User: What is the target, and where does the binder sit on it?

Reply: The target is NIF3, a bacterial NGG1p interacting factor. A 72-residue minibinder lies against a helical surface and the loops beside it. The structures and binding effects described here may be plausible, but all are computed rather than measured.

User: Here is the target: MYKLIFYVPIDACEIVKSAIFATGAGTLGNYSNCCWQVLGEAKFIPTGNANPYIGIANEPETVAEYRVEILCTELDIELAVAALLNTHPYEKPAFEVYHPEEKYFSLYTQAL

And here is the starting binder: MKRKALEPSDIARFFALLKRVRELAKESRSENPDDEEIRRKAKELIRLFREQPKDPGVDLVIRFLQRILAAR

Each design mutates the running best, initially this binder. What does R3->A + R22->N + L60->M do?

Reply: Binder R3 touches target Y53, R22 hydrogen-bonds to the target's T23 backbone and contacts T23 and G24, and L60 rests on target V81 and A82. The combination is predicted to be harmless, leaving the running best unchanged. A3 and M60 keep those partners, while N22 still touches T23 but bonds to the target's A22 backbone, which may compensate.

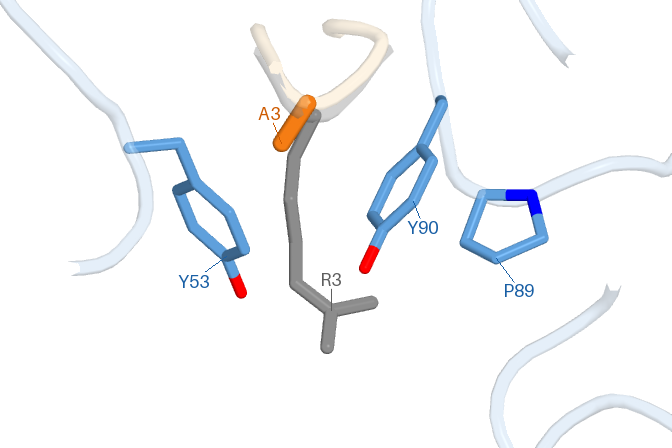
R3->A near target Y53, P89 and Y90, with the old side chain gray, the new one orange and target residues blue. Only one of the repeated predictions is pictured each time, with dashes for its possible hydrogen bonds; the discussion ignores those that don't recur across predictions.

User: What about L60->S?

Reply: L60, in the binder's third helix, covers target V81 and A82. This design ranks worse. Serine reaches only A82, and binder R22 loses target G24. A small polar side chain probably covers this nonpolar patch poorly.

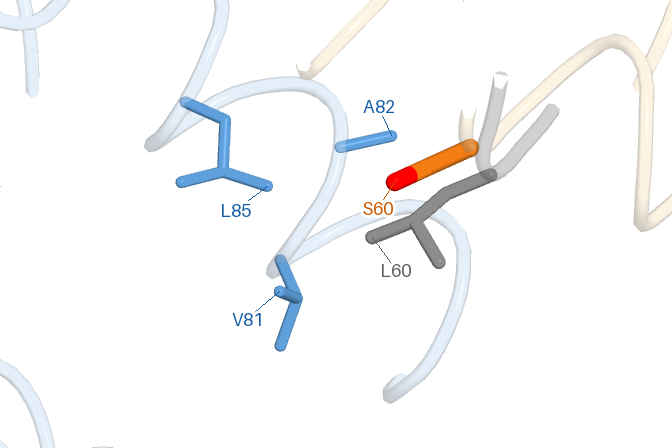
L60->S beside target V81, A82 and L85.

User: And K4->Q?

Reply: K4, in the binder's N-terminal loop, hydrogen-bonds to the backbone of target L85 and N86, pairs backbones with P89, and lies along P89, Y90 and E91. The mutation is expected to hurt. Glutamine holds no lasting contact, and binder L18 loses target A83, although binder R3 gains P89. Lysine's reach and charged tip likely suit those backbone carbonyls.

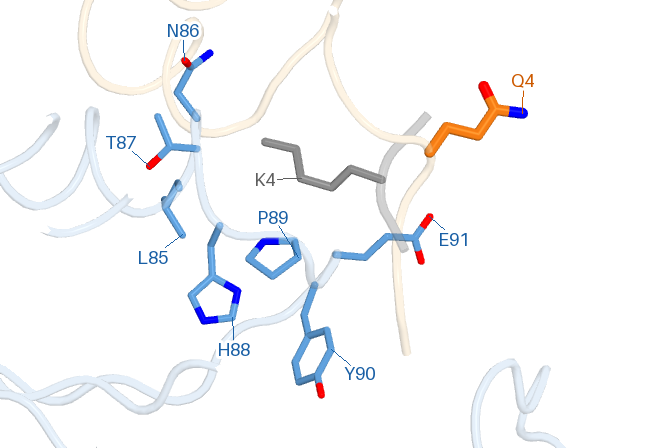
K4->Q with the target stretch from L85 to E91.

User: How does R67->K fare?

Reply: R67, in the third helix, forms a salt bridge with target E78. The predicted effect is neutral, so arginine stays. Lysine keeps the bridge, suggesting that either positive side chain serves, even though binder L18 loses target T23 and binder R22 loses target G24.

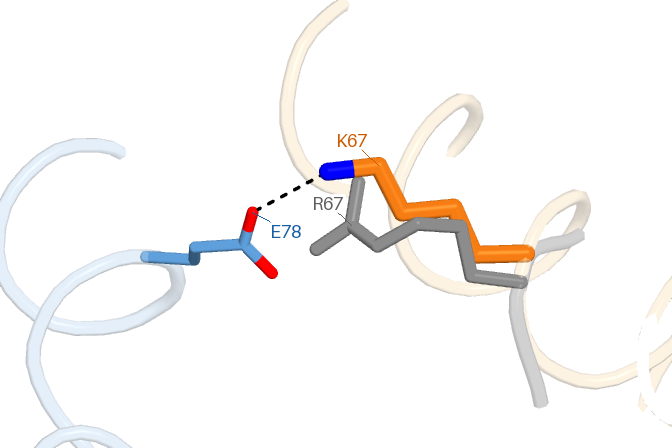
R67->K opposite target E78.

User: And R67->L?

Reply: This replaces the same partner of target E78, and it is predicted to be harmful. Leucine finds no stable contact. The losses elsewhere match those with lysine, which points to the missing salt bridge as the cause.

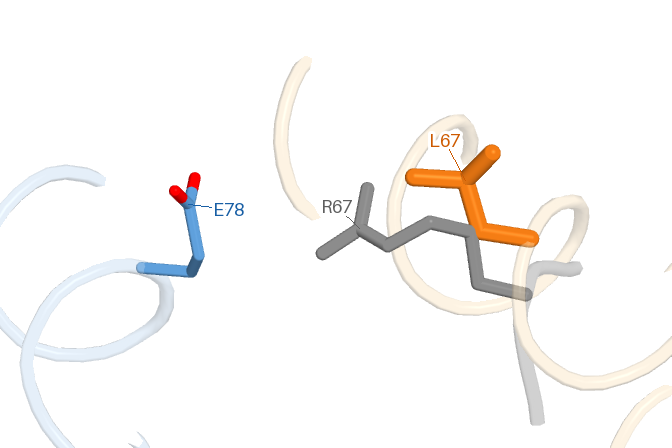
R67->L opposite target E78.

User: What happens with R29->Y?

Reply: R29, in the first helix, leans on target L75. The design ranks about level and is not kept. Tyrosine also meets L75, and binder I11 gains target T87. A ring can presumably stand in for arginine's hydrocarbon stem.

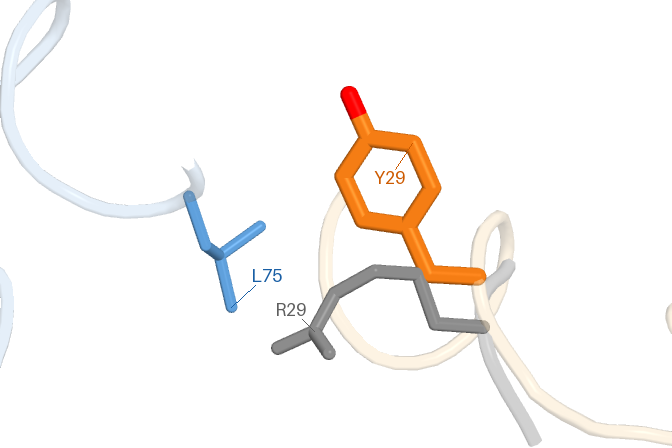
R29->Y next to target L75.

User: What about L60->P?

Reply: The leucine sits against target V81 and A82. The predicted effect is strongly negative. The binder can no longer be placed reliably, so there are no new contacts to read. Proline lacks a backbone amide hydrogen and probably disrupts the third helix.

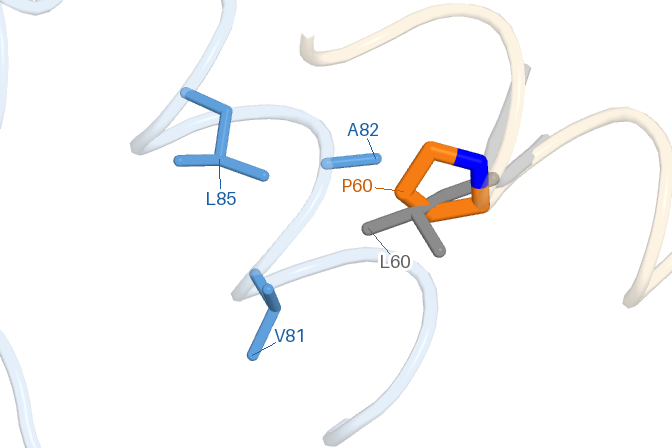
L60->P with target V81, A82 and L85.

User: And L60->M alone?

Reply: Again the starting contacts are target V81 and A82. The swap is predicted to be harmless, and leucine stays. Methionine touches both residues, so a sizeable nonpolar side chain that suits a helix seems sufficient.

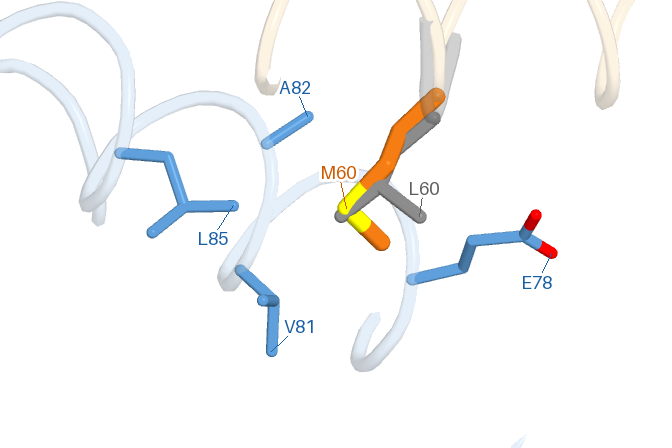
L60->M among target E78, V81, A82 and L85.

User: What does F14->L do?

Reply: F14, in the first helix, spans target A82, A83 and N86. The design ranks worse. Leucine retains only N86, binder D55 loses its hold on that residue, and binder L18 loses target L79. New contacts, from binder I11 to target I15 and binder V58 to target N86, apparently fall short. The broad ring likely covers the small alanines better.

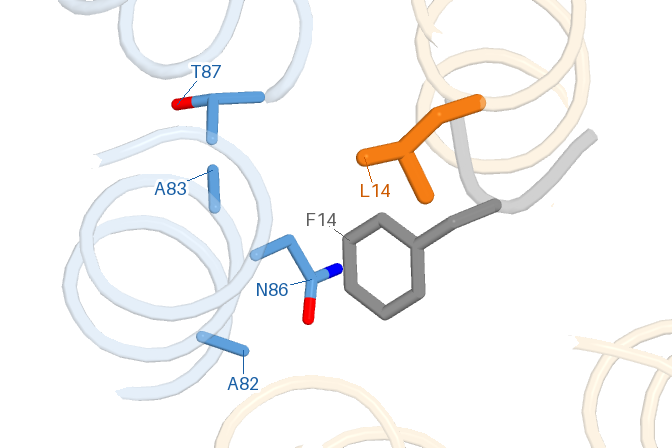
F14->L facing target A82, A83, N86 and T87.

User: How about D55->L?

Reply: D55, in the loop before the third helix, touches and hydrogen-bonds to target N86. The mutation is expected to hurt. Leucine only grazes N86, while binder F14 loses target A83 and binder F64 loses target E78. A likely cause is that leucine's side chain cannot accept a hydrogen bond.

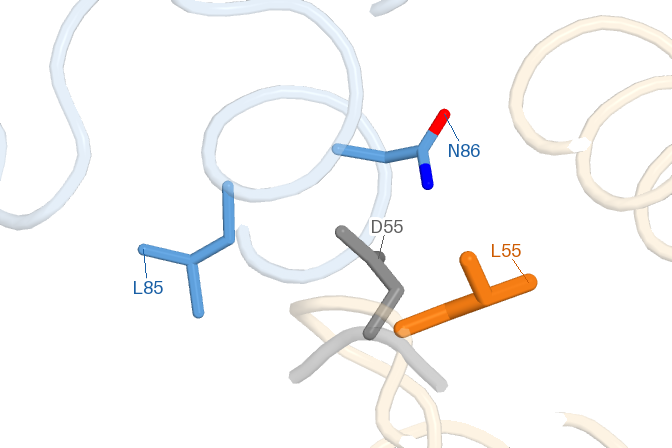
D55->L near target L85 and N86.

User: And F15->I?

Reply: Binder F15, in the first helix, rests on target A19. The mutation is predicted to be helpful, and this design becomes the running best. Isoleucine keeps A19, binder K19 gains target A22, and binder P56 leaves target L85. The smaller side chain may let the helix settle more snugly.

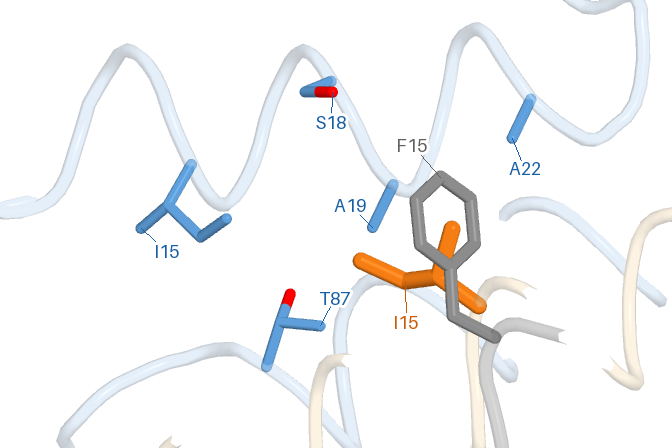
F15->I with target I15, S18, A19 and A22.

User: What does K2->R do?

Reply: K2, in the N-terminal loop, lies against target E91, and their backbones share a hydrogen bond. The predicted effect is neutral, so lysine stays. Arginine preserves both interactions and adds a salt bridge to E91, perhaps too exposed to water to contribute much.

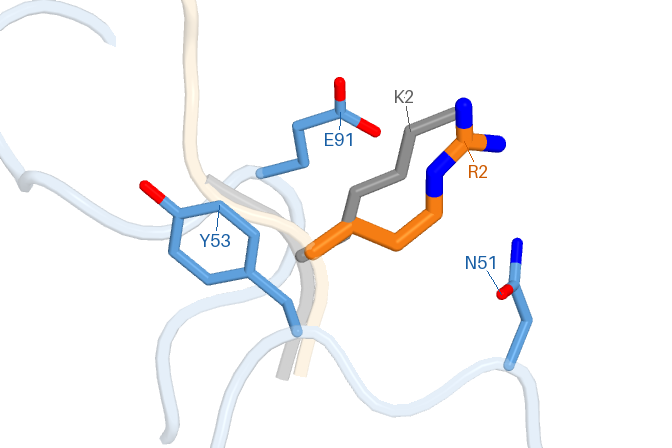
K2->R near target N51, Y53 and E91.

User: What about K19->A + R22->H + L60->M?

Reply: In the first helix, binder K19 touches target A22, while binder R22 meets target T23 and G24. L60 covers target V81 and A82. The design ranks about the same and is set aside. The new alanine hardly reaches A22, histidine keeps the bond to the T23 backbone but loses G24, and methionine keeps both partners. Binder V61 gains target L79. The lost contacts may be minor or offset.

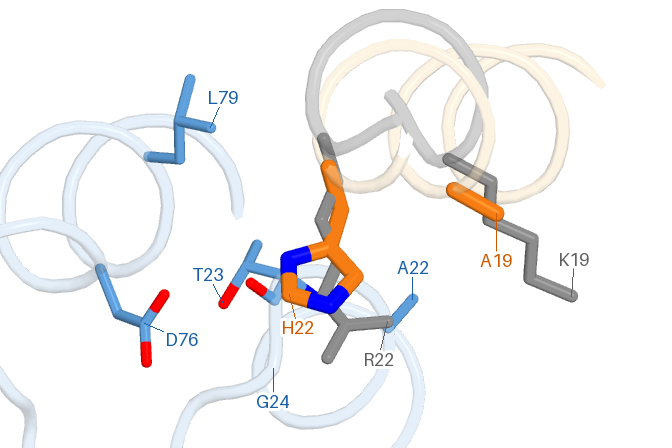
R22->H and K19->A around target A22, T23 and G24.

User: And R22->H by itself?

Reply: The arginine bonds to the target's T23 backbone and touches T23 and G24. Replacing it is predicted to be harmless, with no change in the running best. Histidine holds only T23, bond included, which may be all this position needs. Binder V61 gains target L79, while binder F64 loses target E78.

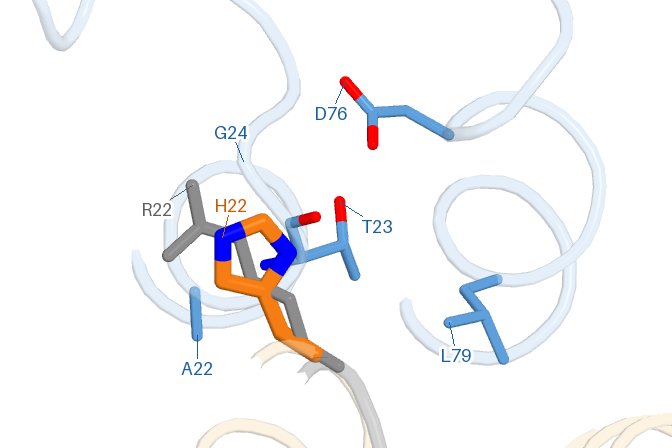
R22->H beside target A22, T23 and G24.

User: How does D55->V fare?

Reply: The aspartate hydrogen-bonds to target N86. This design ranks far worse. Valine touches N86 without the bond, and despite some gains elsewhere, binder F14 loses target A82 and binder L18 loses target L79. Both nonpolar replacements suggest that the bond matters, though the contacts do not clearly explain why valine costs so much.

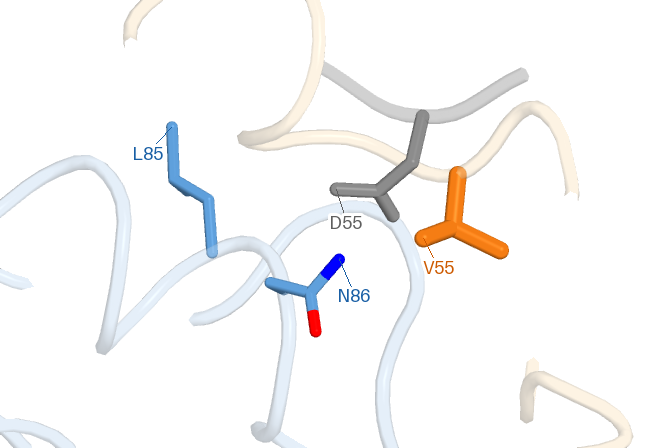
D55->V near target L85 and N86.

User: What happens with M1->N + L6->Q + R22->H?

Reply: In the N-terminal loop, M1 touches target F44 and Y90 and pairs backbones with Y53, while L6 just brushes target N86. Binder R22 meets target T23 and G24. The predicted effect is positive, and all three mutations are carried forward. N1 keeps Y90 and bonds to the target's K92 backbone, Q6 bonds to the N86 backbone, and H22 keeps the T23 bond. Binder R3 gains a salt bridge with target D11, while binder F14 loses target A82. Since R22->H alone is neutral, the new loop bonds are a plausible reason, but neither loop mutation is tested separately.

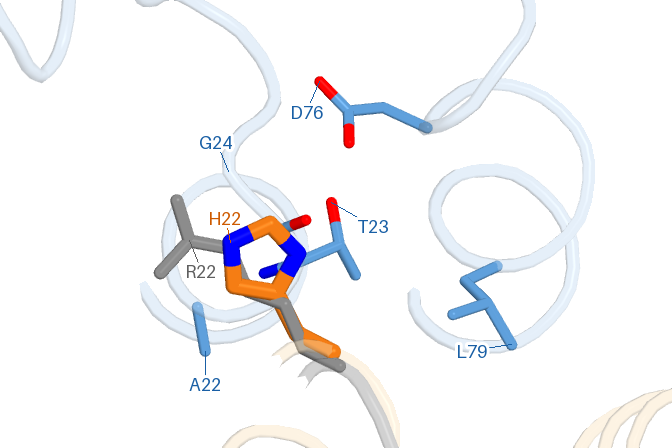
R22->H with target A22, T23, G24 and L79.

User: What does K2->R do in this background?

Reply: K2 still touches target E91 and pairs with its backbone. The design ranks level with the running best and is not adopted. Arginine now only skims target N51, Y53, P89, Y90 and E91. The contacts do not explain why losing the backbone bond is tolerated.

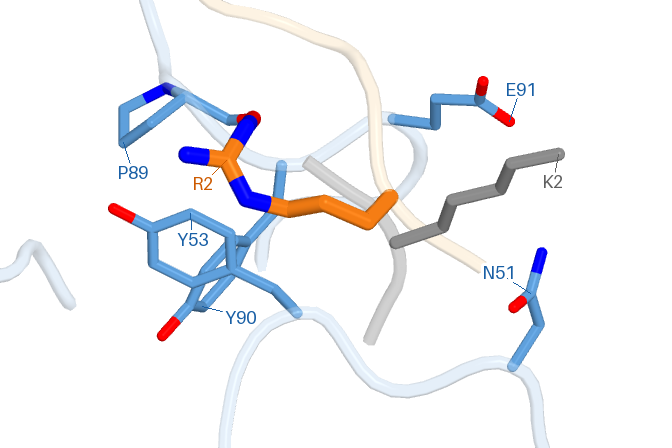
K2->R among target N51, Y53, P89, Y90 and E91.

User: And L18->I?

Reply: L18, in the first helix, contacts target T23 and A83. The mutation is expected to help and joins the running best. Isoleucine touches target A22 and T23, and binder K4 and Q6 both gain bonds to the target's H88 backbone. Branching nearer the backbone may shift the helix in a way that also seats the loop better.

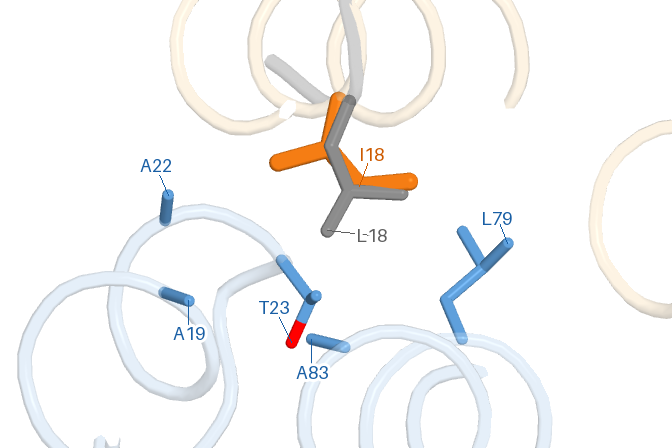
L18->I facing target A22, T23, L79 and A83.

User: What about R3->P + E51->Q + L60->M?

Reply: Binder R3 now touches target Y90, L60 touches target A82, and E51, in the binder's second helix, has no consistent target partner. The set is predicted to be harmless but is not kept. P3 meets target Y53, Q51 stays unengaged, and M60 covers target V81 and A82. Binder K4 loses its bond to target H88, and Q6 its bonds to target T87 and H88, so gains and losses may cancel.

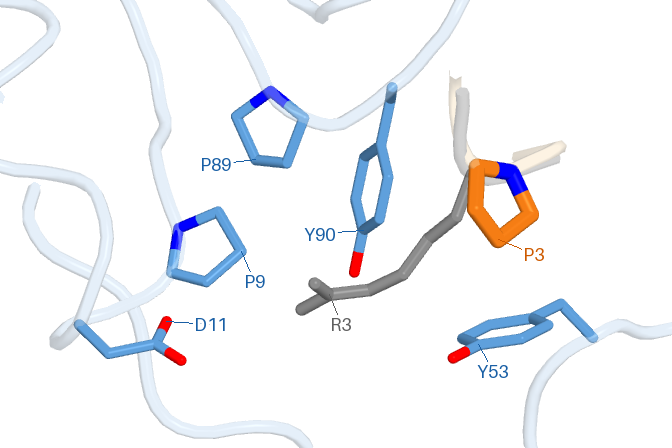
R3->P near target D11, Y53, P89 and Y90.

User: Which design is best overall?

Reply: It carries M1->N + L6->Q + F15->I + L18->I + R22->H, ranks far better than the start, and has a confidently predicted interface.

Its sequence is: NKRKAQEPSDIARFIALIKRVHELAKESRSENPDDEEIRRKAKELIRLFREQPKDPGVDLVIRFLQRILAAR

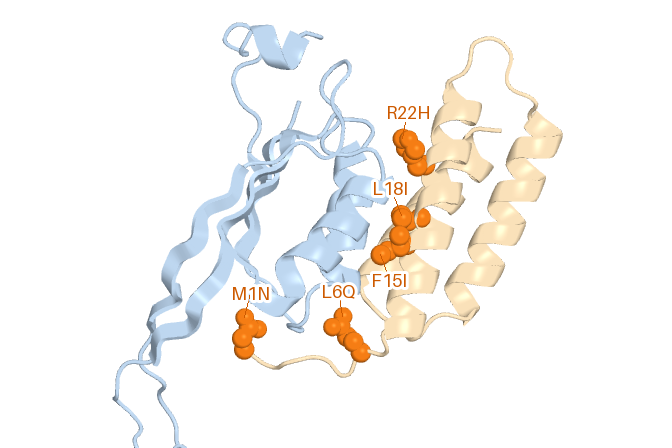
The final complex, with the target pale blue, the binder pale orange and side chains that differ from the start as orange spheres.

User: What does this target want from a binder?

Reply: The predictions favor nonpolar packing on the target's helices, flanked by polar anchors. For packing, they prefer phenylalanine over leucine at binder position 14, against target A83 and N86, and isoleucines at 15 and 18, against target A19, A22 and T23. Binder position 60 takes leucine or methionine over target A82.

The favored anchors are binder K4, bonding to the target backbone from L85 to P89, binder D55, bonding to target N86, and a positive charge at binder 67 facing target E78. Binder N1 and Q6 add bonds to the target backbone, though their predicted benefit is seen only together with H22. Binder positions 2, 3, 22 and 29 tolerate the alternatives tried.

The predictions argue against serine and especially proline at binder position 60, glutamine at 4, leucine at 14 or 67, and nonpolar side chains at 55.